The target is a winged helix-turn-helix domain-containing protein from Snodgrassella.

Target sequence: MPGTSYATQRSFILQRLREHPHSTLELRALGICSPAPRINELRNQGYVIETTRRHEYDSAGVVHSIAVYTLLTNTHKQND

Starting binder sequence: MSDDEVVDFIDERAYNAKMYLKKKDPKLYRKFKRLVKNFESNVVKYLKSKKKRRILRKYYRKIRRVSKKNIEKIVELLIELFKELQ

Co-folded model of the target and the binder:
Amino acid sequence: MPGTSYATQRSFILQRLREHPHSTLELRALGICSPAPRINELRNQGYVIETTRRHEYDSAGVVHSIAVYTLLTNTHKQND
Amino acid sequence: MSDDEVVDFIDERAYNAKMYLKKKDPKLYRKFKRLVKNFESNVVKYLKSKKKRRILRKYYRKIRRVSKKNIEKIVELLIELFKELQ
């Protein structure tokens, strides 16, 4: 639900990403109005989240890039 | 570039600027954090407005030309954006 704390939003995103990858558009449609900052916070907490970008050309030849987030379940990154 | 991609770009730059300010200028950090939270709470409404979408794209073009290392200029532009959206 959008008006919830950032911590609640991060927990919700983790729950979703454990089931399958999600784009920023999908997360926003689910009520996370600004997914990218929440993903950055999760990464800083040690979660390994891969960003994949799909690059598509529209009919005018302009490239579009959509971020897709994937949680890597068996990896815990240590910052040394 | 879609409107969602513009918002994602702005979100990323705002997050980086916020983290920089947390370390370098805590007083401005507190004010900037409030502006970011207000933006995030209203961005879906802004995307429904042609005028607000035009403002978002104007500042996307300005900010993308600034080096990521020039965070103080990015902060300045983001504050202008957030105030213009209100």
């Amino acid at each position: 639900m959008p008006g919830t704390s950032y911590a609640t939003q991060r927990s919700f995103i983790l729950q979703r990403l454990r089931e399958h990858p999600h784009s920023t558009l999908e997360l926003r449609a689910l009520g996370i109005c600004s997914p990218a900052p929440r993903i950055n916070e999760l990464r800083n907490q040690g979660y390994v989240i891969e960003t994949t970008r799909r690059h598509e050309y529209d009919s005018a030849g302009v490239v579009h890039s959509i971020a897709v987030y994937t949680l890597l379940t068996n990896t815990h990154k240590q910052n040394d | 570039m879609s409107d969602d991609e513009v918002v994602d770009f702005i979100d990323e730059r705002a997050y980086n600027a916020k983290m920089y300010l947390k370390k370098k200028d805590p007083k401005l950090y507190r004010k900037f954090k409030r502006l970011v939270k207000n933006f995030e709470s209203n961005v879906v409404k802004y995307l429904k407005s042609k005028k607000k979408r035009r403002i978002l794209r104007k500042y996307y073009r300005k900010i993308r030309r600034v080096s990521k290392k020039n965070i103080e200029k990015i902060v300045e532009l983001l504050i202008e954006l957030f105030k213009e959206l209100q």

All structures and binding effects described here come from computation rather than measurement.

With the starting binder as the template, what follows from changing glutamate 5 to histidine, aspartate 11 to glutamate and glutamate 12 to serine? The variant is predicted to weaken binding, and it has no reliable pose. In the template, Glu5 hydrogen-bonds to the target's His64 and the backbone of Ser65, while Glu12 rests against target Ala36. Asp11 forms a salt bridge with target Arg28 and a hydrogen bond with Ser34. Glutamate keeps that charge but may reach too far.

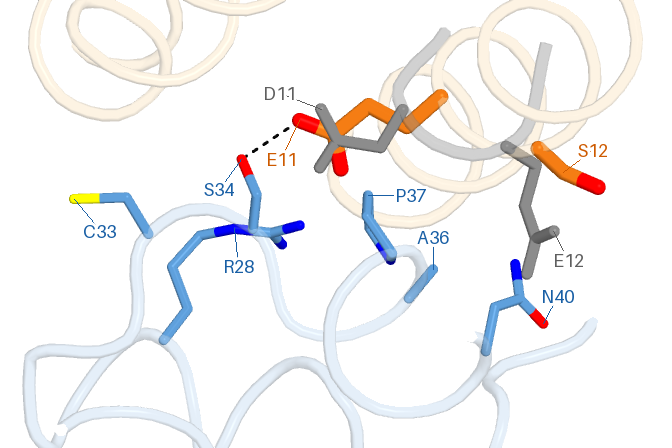
Aspartate 11 to glutamate and glutamate 12 to serine near target Arg28, Ser34 and Ala36, with old side chains gray, new ones orange and target residues blue. The close-ups each come from a single predicted structure, whose polar contacts are dashed; the description keeps to bonds found in a majority of the models.

What about aspartate 4 to phenylalanine, glutamate 12 to aspartate, tyrosine 15 to methionine and glutamate 40 to isoleucine? These are expected to hurt badly, leaving the binder's placement uncertain. The template's Asp4 pairs with target Arg28, its Tyr15 hydrogen-bonds to target Asn44, and its Glu40 engages target Tyr6 and Arg38. The hydrophobic replacements cannot reproduce these polar interactions.

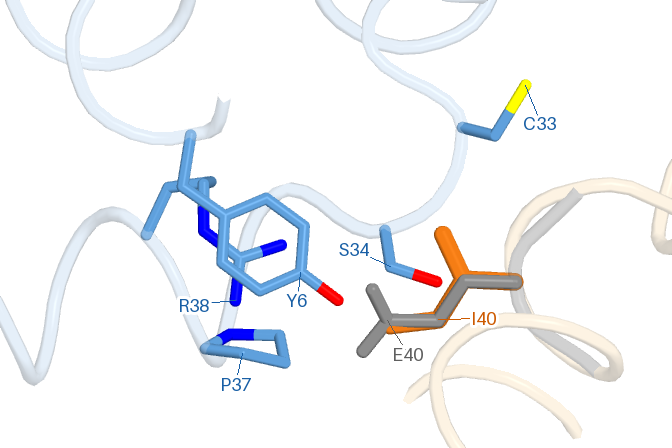
Glutamate 40 to isoleucine, laid onto the template's pose near target Tyr6, Ser34 and Arg38.

How does the binder fare with glutamate 5 to tryptophan, valine 7 to glutamate and aspartate 11 to glutamine? It is far inferior by the score, with no dependable pose. The template's Val7 lies against target Arg28, but an acid there does not rescue this combination. Glutamine gives up the charge of Asp11, and tryptophan may crowd target His64.

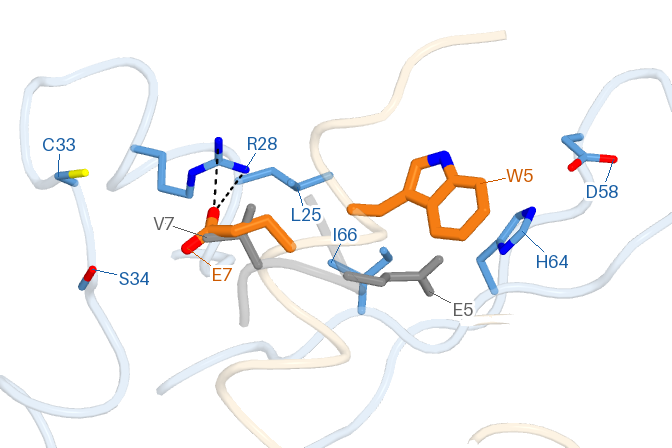
Glutamate 5 to tryptophan and valine 7 to glutamate near target Leu25, Arg28 and His64.

What happens with glutamate 5 to methionine, aspartate 11 to glutamate, lysine 37 to leucine and valine 44 to arginine? The modelled interface deteriorates sharply, and no clear arrangement emerges. The template's Lys37 only grazes target Tyr6, but its Val44 sits against Cys33, a small, largely nonpolar target residue that may suit a long, charged arginine poorly. The lengthened acid at binder position 11 is again a suspect.

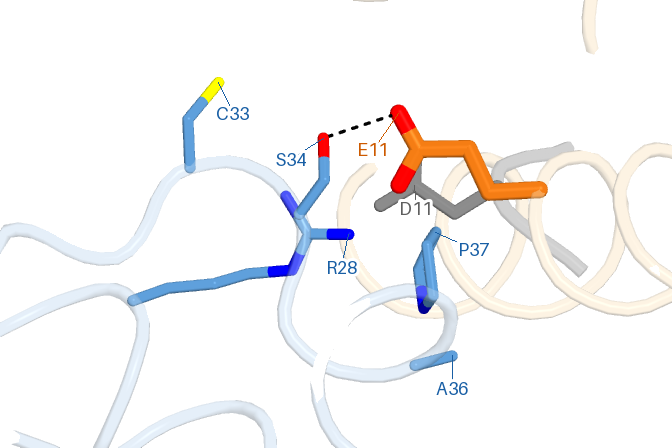
Aspartate 11 to glutamate near target Arg28, Ser34 and Pro37.

What is the effect of alanine 14 to serine, glutamate 40 to phenylalanine, valine 44 to glutamine and leucine 47 to isoleucine? The set is predicted to be very harmful, and the docking becomes uncertain. The binder's Ala14 and Leu47 have no steady target contact, which puts suspicion on the other mutations. Phenylalanine cannot form a salt bridge with target Arg38, and glutamine brings a polar amide toward Cys33.

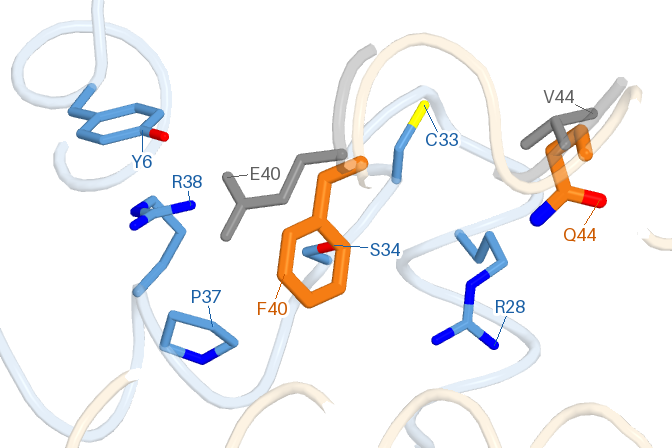
Glutamate 40 to phenylalanine and valine 44 to glutamine, laid onto the template's pose near target Tyr6, Cys33 and Arg38.

Suppose the mutations are glutamate 5 to arginine, aspartate 8 to tyrosine and glutamate 12 to lysine: what then? Binding is predicted to weaken greatly, with no trustworthy pose. The template's Asp8 hydrogen-bonds to target Thr24 and pairs with Arg28. Replacing these acids makes the binder's first helix much more positive, probably a poor match for an arginine-bearing surface.

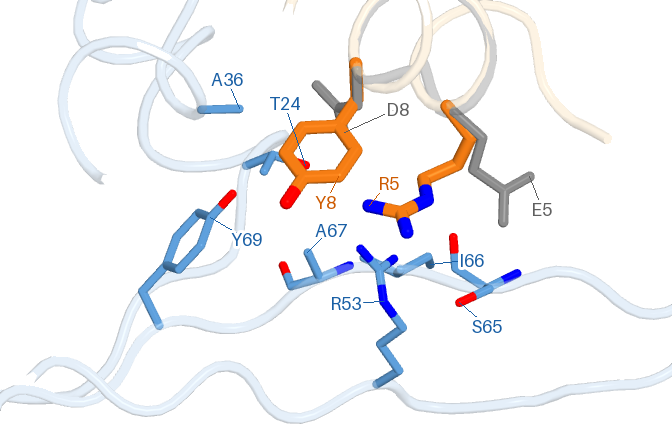
Glutamate 5 to arginine and aspartate 8 to tyrosine, laid onto the template's pose near target Thr24, Arg53 and Ser65.

What comes of alanine 14 to serine, tyrosine 15 to histidine, asparagine 16 to leucine and arginine 64 to lysine? The variant is much inferior by the score and cannot be placed reliably. Of these binder residues, only Tyr15 steadily touches the target, lying against Pro37 and Asn40 and hydrogen-bonding to Asn44. Histidine's smaller ring may cover that patch too poorly.

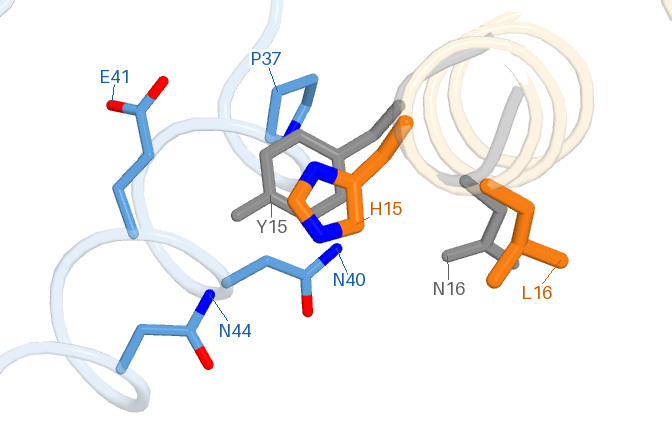
Tyrosine 15 to histidine and asparagine 16 to leucine, laid onto the template's pose near target Pro37, Asn40 and Asn44.

How do valine 7 to leucine, tyrosine 15 to tryptophan and valine 44 to proline play out? They are predicted to strengthen binding greatly, and this variant becomes the template. Trp15 gives up the hydrogen bond to target Asn44, but still covers Pro37 and Asn40 and now reaches Glu41. The binder's Leu7 keeps the contact with target Arg28, and its Pro44 the one with Cys33. The broader ring is a plausible source of the gain, though no mutation is tested alone. Proline usually disrupts helices, and the contacts do not explain its acceptance in the binder's second helix.

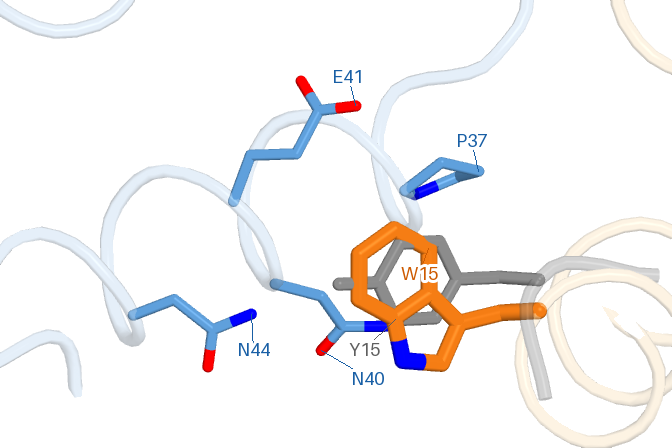
Tyrosine 15 to tryptophan beside target Pro37, Asn40, Glu41 and Asn44.

On this template, what results from glutamate 5 to glutamine, phenylalanine 32 to tyrosine and asparagine 70 to aspartate? The combination is expected to hurt. Gln5 still touches and hydrogen-bonds to target His64 but loses the bond to the Ser65 backbone, gaining nothing in exchange. That may contribute, although binder positions 32 and 70, which have no steady target contact before or after, could act indirectly.

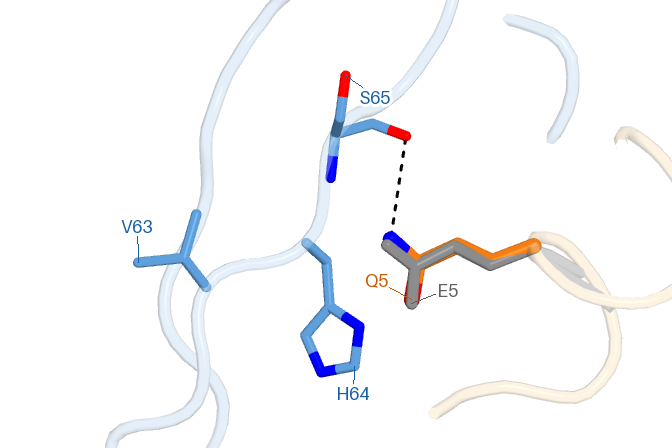
Glutamate 5 to glutamine beside target Val63, His64 and Ser65.

What do glutamate 5 to aspartate, aspartate 11 to asparagine and glutamate 40 to serine do? The modelled interface deteriorates severely, losing its defined pose. Aspartate may be too short to reach target His64. Asparagine and serine can still hydrogen-bond, but lack the charge that the template's Asp11 and Glu40 offer to target Arg28 and Arg38, respectively.

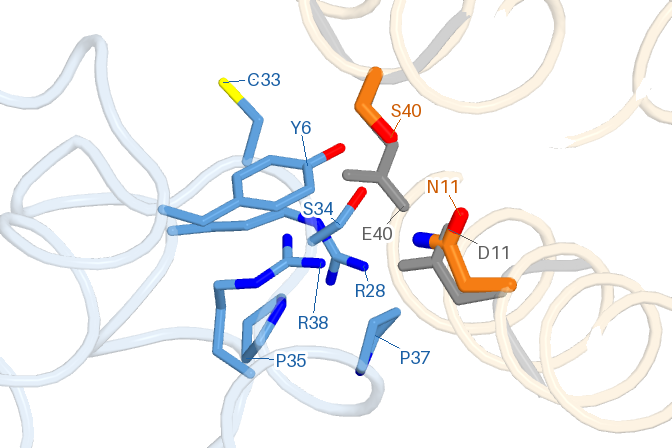
Aspartate 11 to asparagine and glutamate 40 to serine, laid onto the template's pose near target Arg28, Ser34 and Arg38.

Where do tryptophan 15 to histidine, glutamate 40 to phenylalanine and proline 44 to glutamate lead? They are predicted to be highly harmful, and the binder docks differently. His15 meets target Arg43 instead of the patch that tryptophan covers. Phe40 lies against target Ala36, Pro37 and Asn40, while Glu44 leaves target Cys33 and hydrogen-bonds to Tyr6, formerly the partner of the binder's Glu40. The new contacts apparently fail to repay those lost.

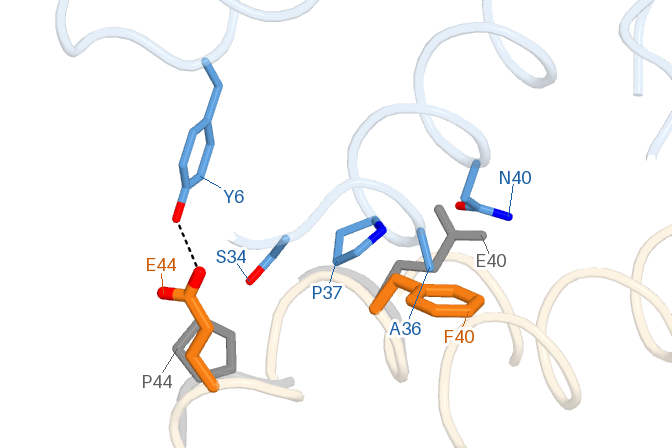
Glutamate 40 to phenylalanine and proline 44 to glutamate near target Tyr6, Ala36 and Pro37, with the old binder laid onto the new pose.

How about aspartate 4 to valine, glutamate 5 to serine, leucine 7 to aspartate and aspartate 11 to tryptophan? The variant is far inferior by the score, and its position is unresolved. The template's Asp4 and Asp11 both pair with target Arg28, and an acid replacing Leu7 does not appear to compensate. Tryptophan may also be too bulky beside target Ser34 and Pro37.

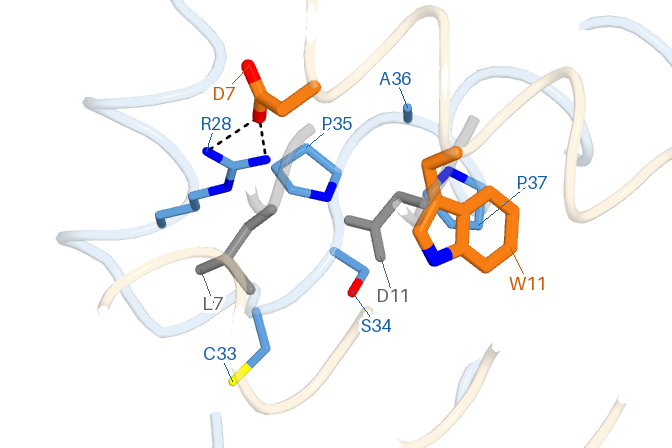
Aspartate 11 to tryptophan and leucine 7 to aspartate near target Arg28, Ser34 and Pro37.

What follows from glutamate 5 to leucine, leucine 7 to isoleucine, arginine 13 to lysine and phenylalanine 32 to tyrosine? The modelled interface improves greatly, making this variant the template. Leu5 trades glutamate's hydrogen bonds for nonpolar contact with target Leu25 as well as His64, an exchange that glutamine does not achieve. Ile7 stays against target Arg28, and the binder's Lys13 and Tyr32 have no steady target contact.

Other contacts shift too. The binder's Met1 now touches target His64, and its Glu12 gains a salt bridge with target Arg53. Its Asp4 leaves target Leu25 to nestle against Arg28, while Asp8 and Asp11 lose their salt bridges to that arginine. The gain may reflect this whole rearrangement, so leucine cannot take sole credit.

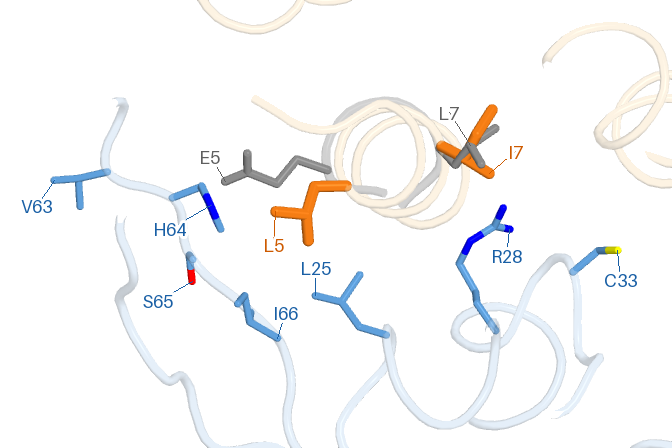
Glutamate 5 to leucine and leucine 7 to isoleucine near target Leu25, Arg28 and His64.

What is the result of serine 2 to tyrosine, aspartate 4 to tryptophan, isoleucine 7 to tryptophan and valine 43 to glutamate? These are expected to hurt considerably, and no convincing pose remains. The template's Ser2 has no steady target contact and its Val43 only brushes the target, but Asp4 and Ile7 both lie against target Arg28. Tryptophans there remove the salt bridge and probably crowd the arginine.

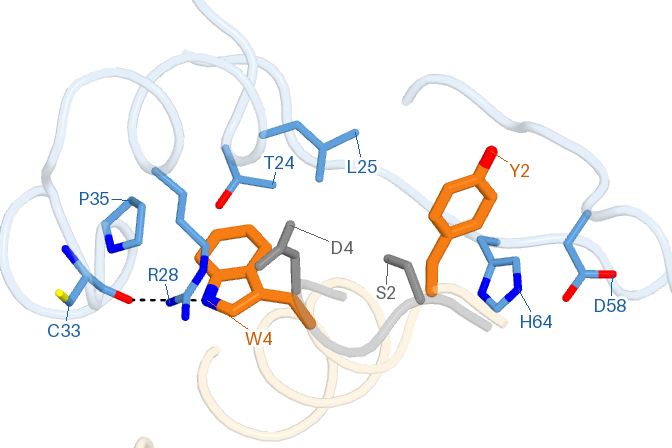
Aspartate 4 to tryptophan and serine 2 to tyrosine near target Leu25, Arg28 and His64.

How does the template respond to tryptophan 15 to tyrosine, asparagine 16 to phenylalanine, glutamate 40 to phenylalanine and proline 44 to glutamine? Predicted binding weakens sharply, with the docking left in doubt. Tyr15 is compatible with the starting pose, and the binder's Asn16 makes no steady target contact. Likelier causes are the loss of Glu40's bonds to target Tyr6 and Arg38, and a polar group facing Cys33.

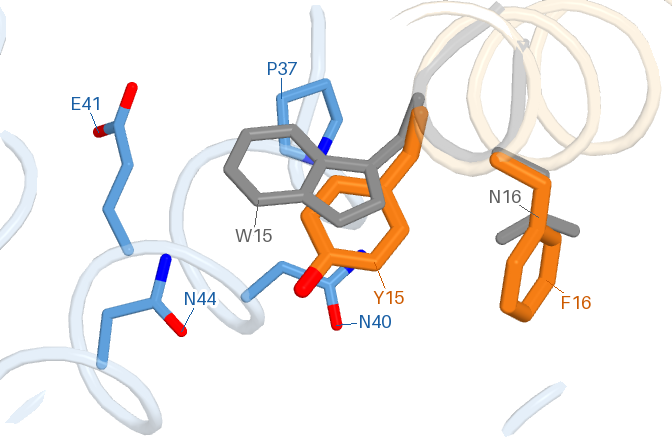
Tryptophan 15 to tyrosine and asparagine 16 to phenylalanine, laid onto the template's pose near target Pro37, Asn40 and Glu41.

What happens with leucine 5 to glutamate, aspartate 11 to glycine, tryptophan 15 to tyrosine and glutamate 40 to serine? The modelled interface deteriorates badly and has no settled arrangement. Glu5 and Tyr15 restore starting residues, which may surrender earlier gains. Glycine has no side chain to hydrogen-bond to target Ser34 and tends to loosen helices, while serine cannot form a salt bridge with target Arg38.

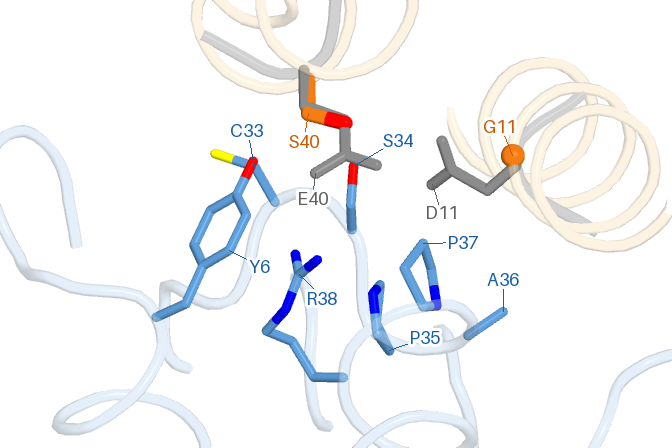
Glutamate 40 to serine and aspartate 11 to glycine, laid onto the template's pose near target Tyr6, Ser34 and Arg38.

What about methionine 1 to leucine, glutamate 40 to glutamine and proline 44 to leucine? They are predicted to be very harmful, leaving no credible pose. The template's Met1 touches target His64 and hydrogen-bonds through its backbone to Asp58, as leucine in principle could. Glutamine keeps the size of Glu40 but not its charge, suggesting that the pairing with target Arg38 matters. Leucine may also fit against target Cys33 less well than proline does.

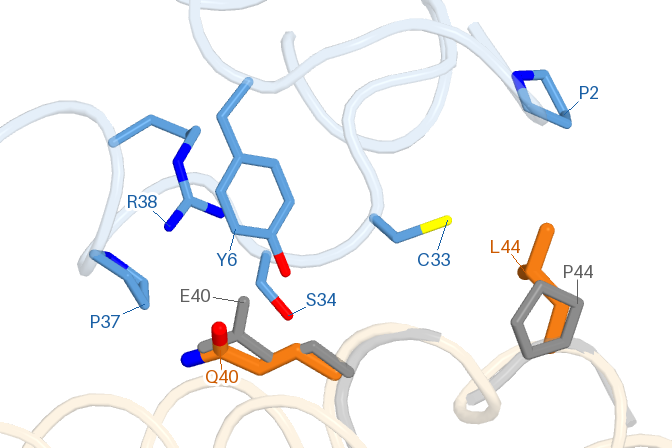
Glutamate 40 to glutamine and proline 44 to leucine near target Tyr6, Cys33 and Arg38.

The best design overall is the template carrying Leu5, Ile7, Lys13, Trp15, Tyr32 and Pro44. It is far superior to the start by the score, and its interface is predicted with confidence.

Final binder sequence: MSDDLVIDFIDEKAWNAKMYLKKKDPKLYRKYKRLVKNFESNVPKYLKSKKKRRILRKYYRKIRRVSKKNIEKIVELLIELFKELQ

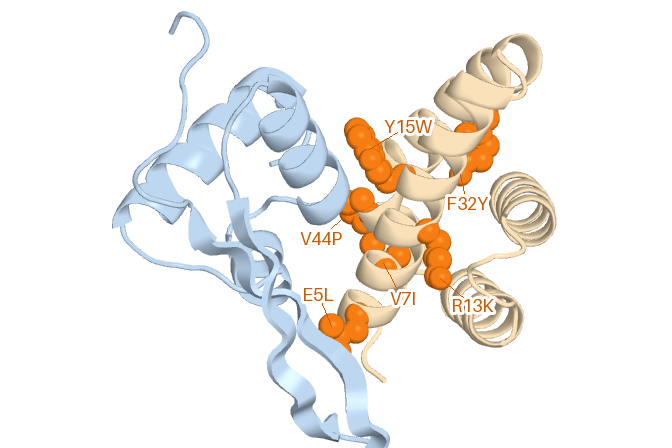
The whole final complex, with the target pale blue, the binder pale orange and side chains that differ from the start as orange spheres.

For this target, the predictions favor a binder whose first helix combines acids with well-fitted nonpolar side chains. The acids are Asp4 for target Arg28, Asp8 for Thr24, Asp11 for Ser34 and Glu12 for Arg53. Among them, the binder's Leu5 meets target Leu25 and His64, a medium aliphatic residue at binder position 7 lies against Arg28, and Trp15 spreads over target Pro37, Asn40 and Glu41. From the binder's second helix, the predictions favor Glu40 facing target Tyr6 and Arg38, and a compact nonpolar residue at position 44 against target Cys33.

Because the mutations come in groups, each preference is an inference. Every variant that replaces the binder's Asp11 or Glu40 is predicted to bind more weakly, even with a close chemical relative. The predictions also disfavor added positive charge along the first helix, bulky aromatics at binder positions 4 and 7, acids at 7, smaller side chains at 15, and long or polar ones at 44.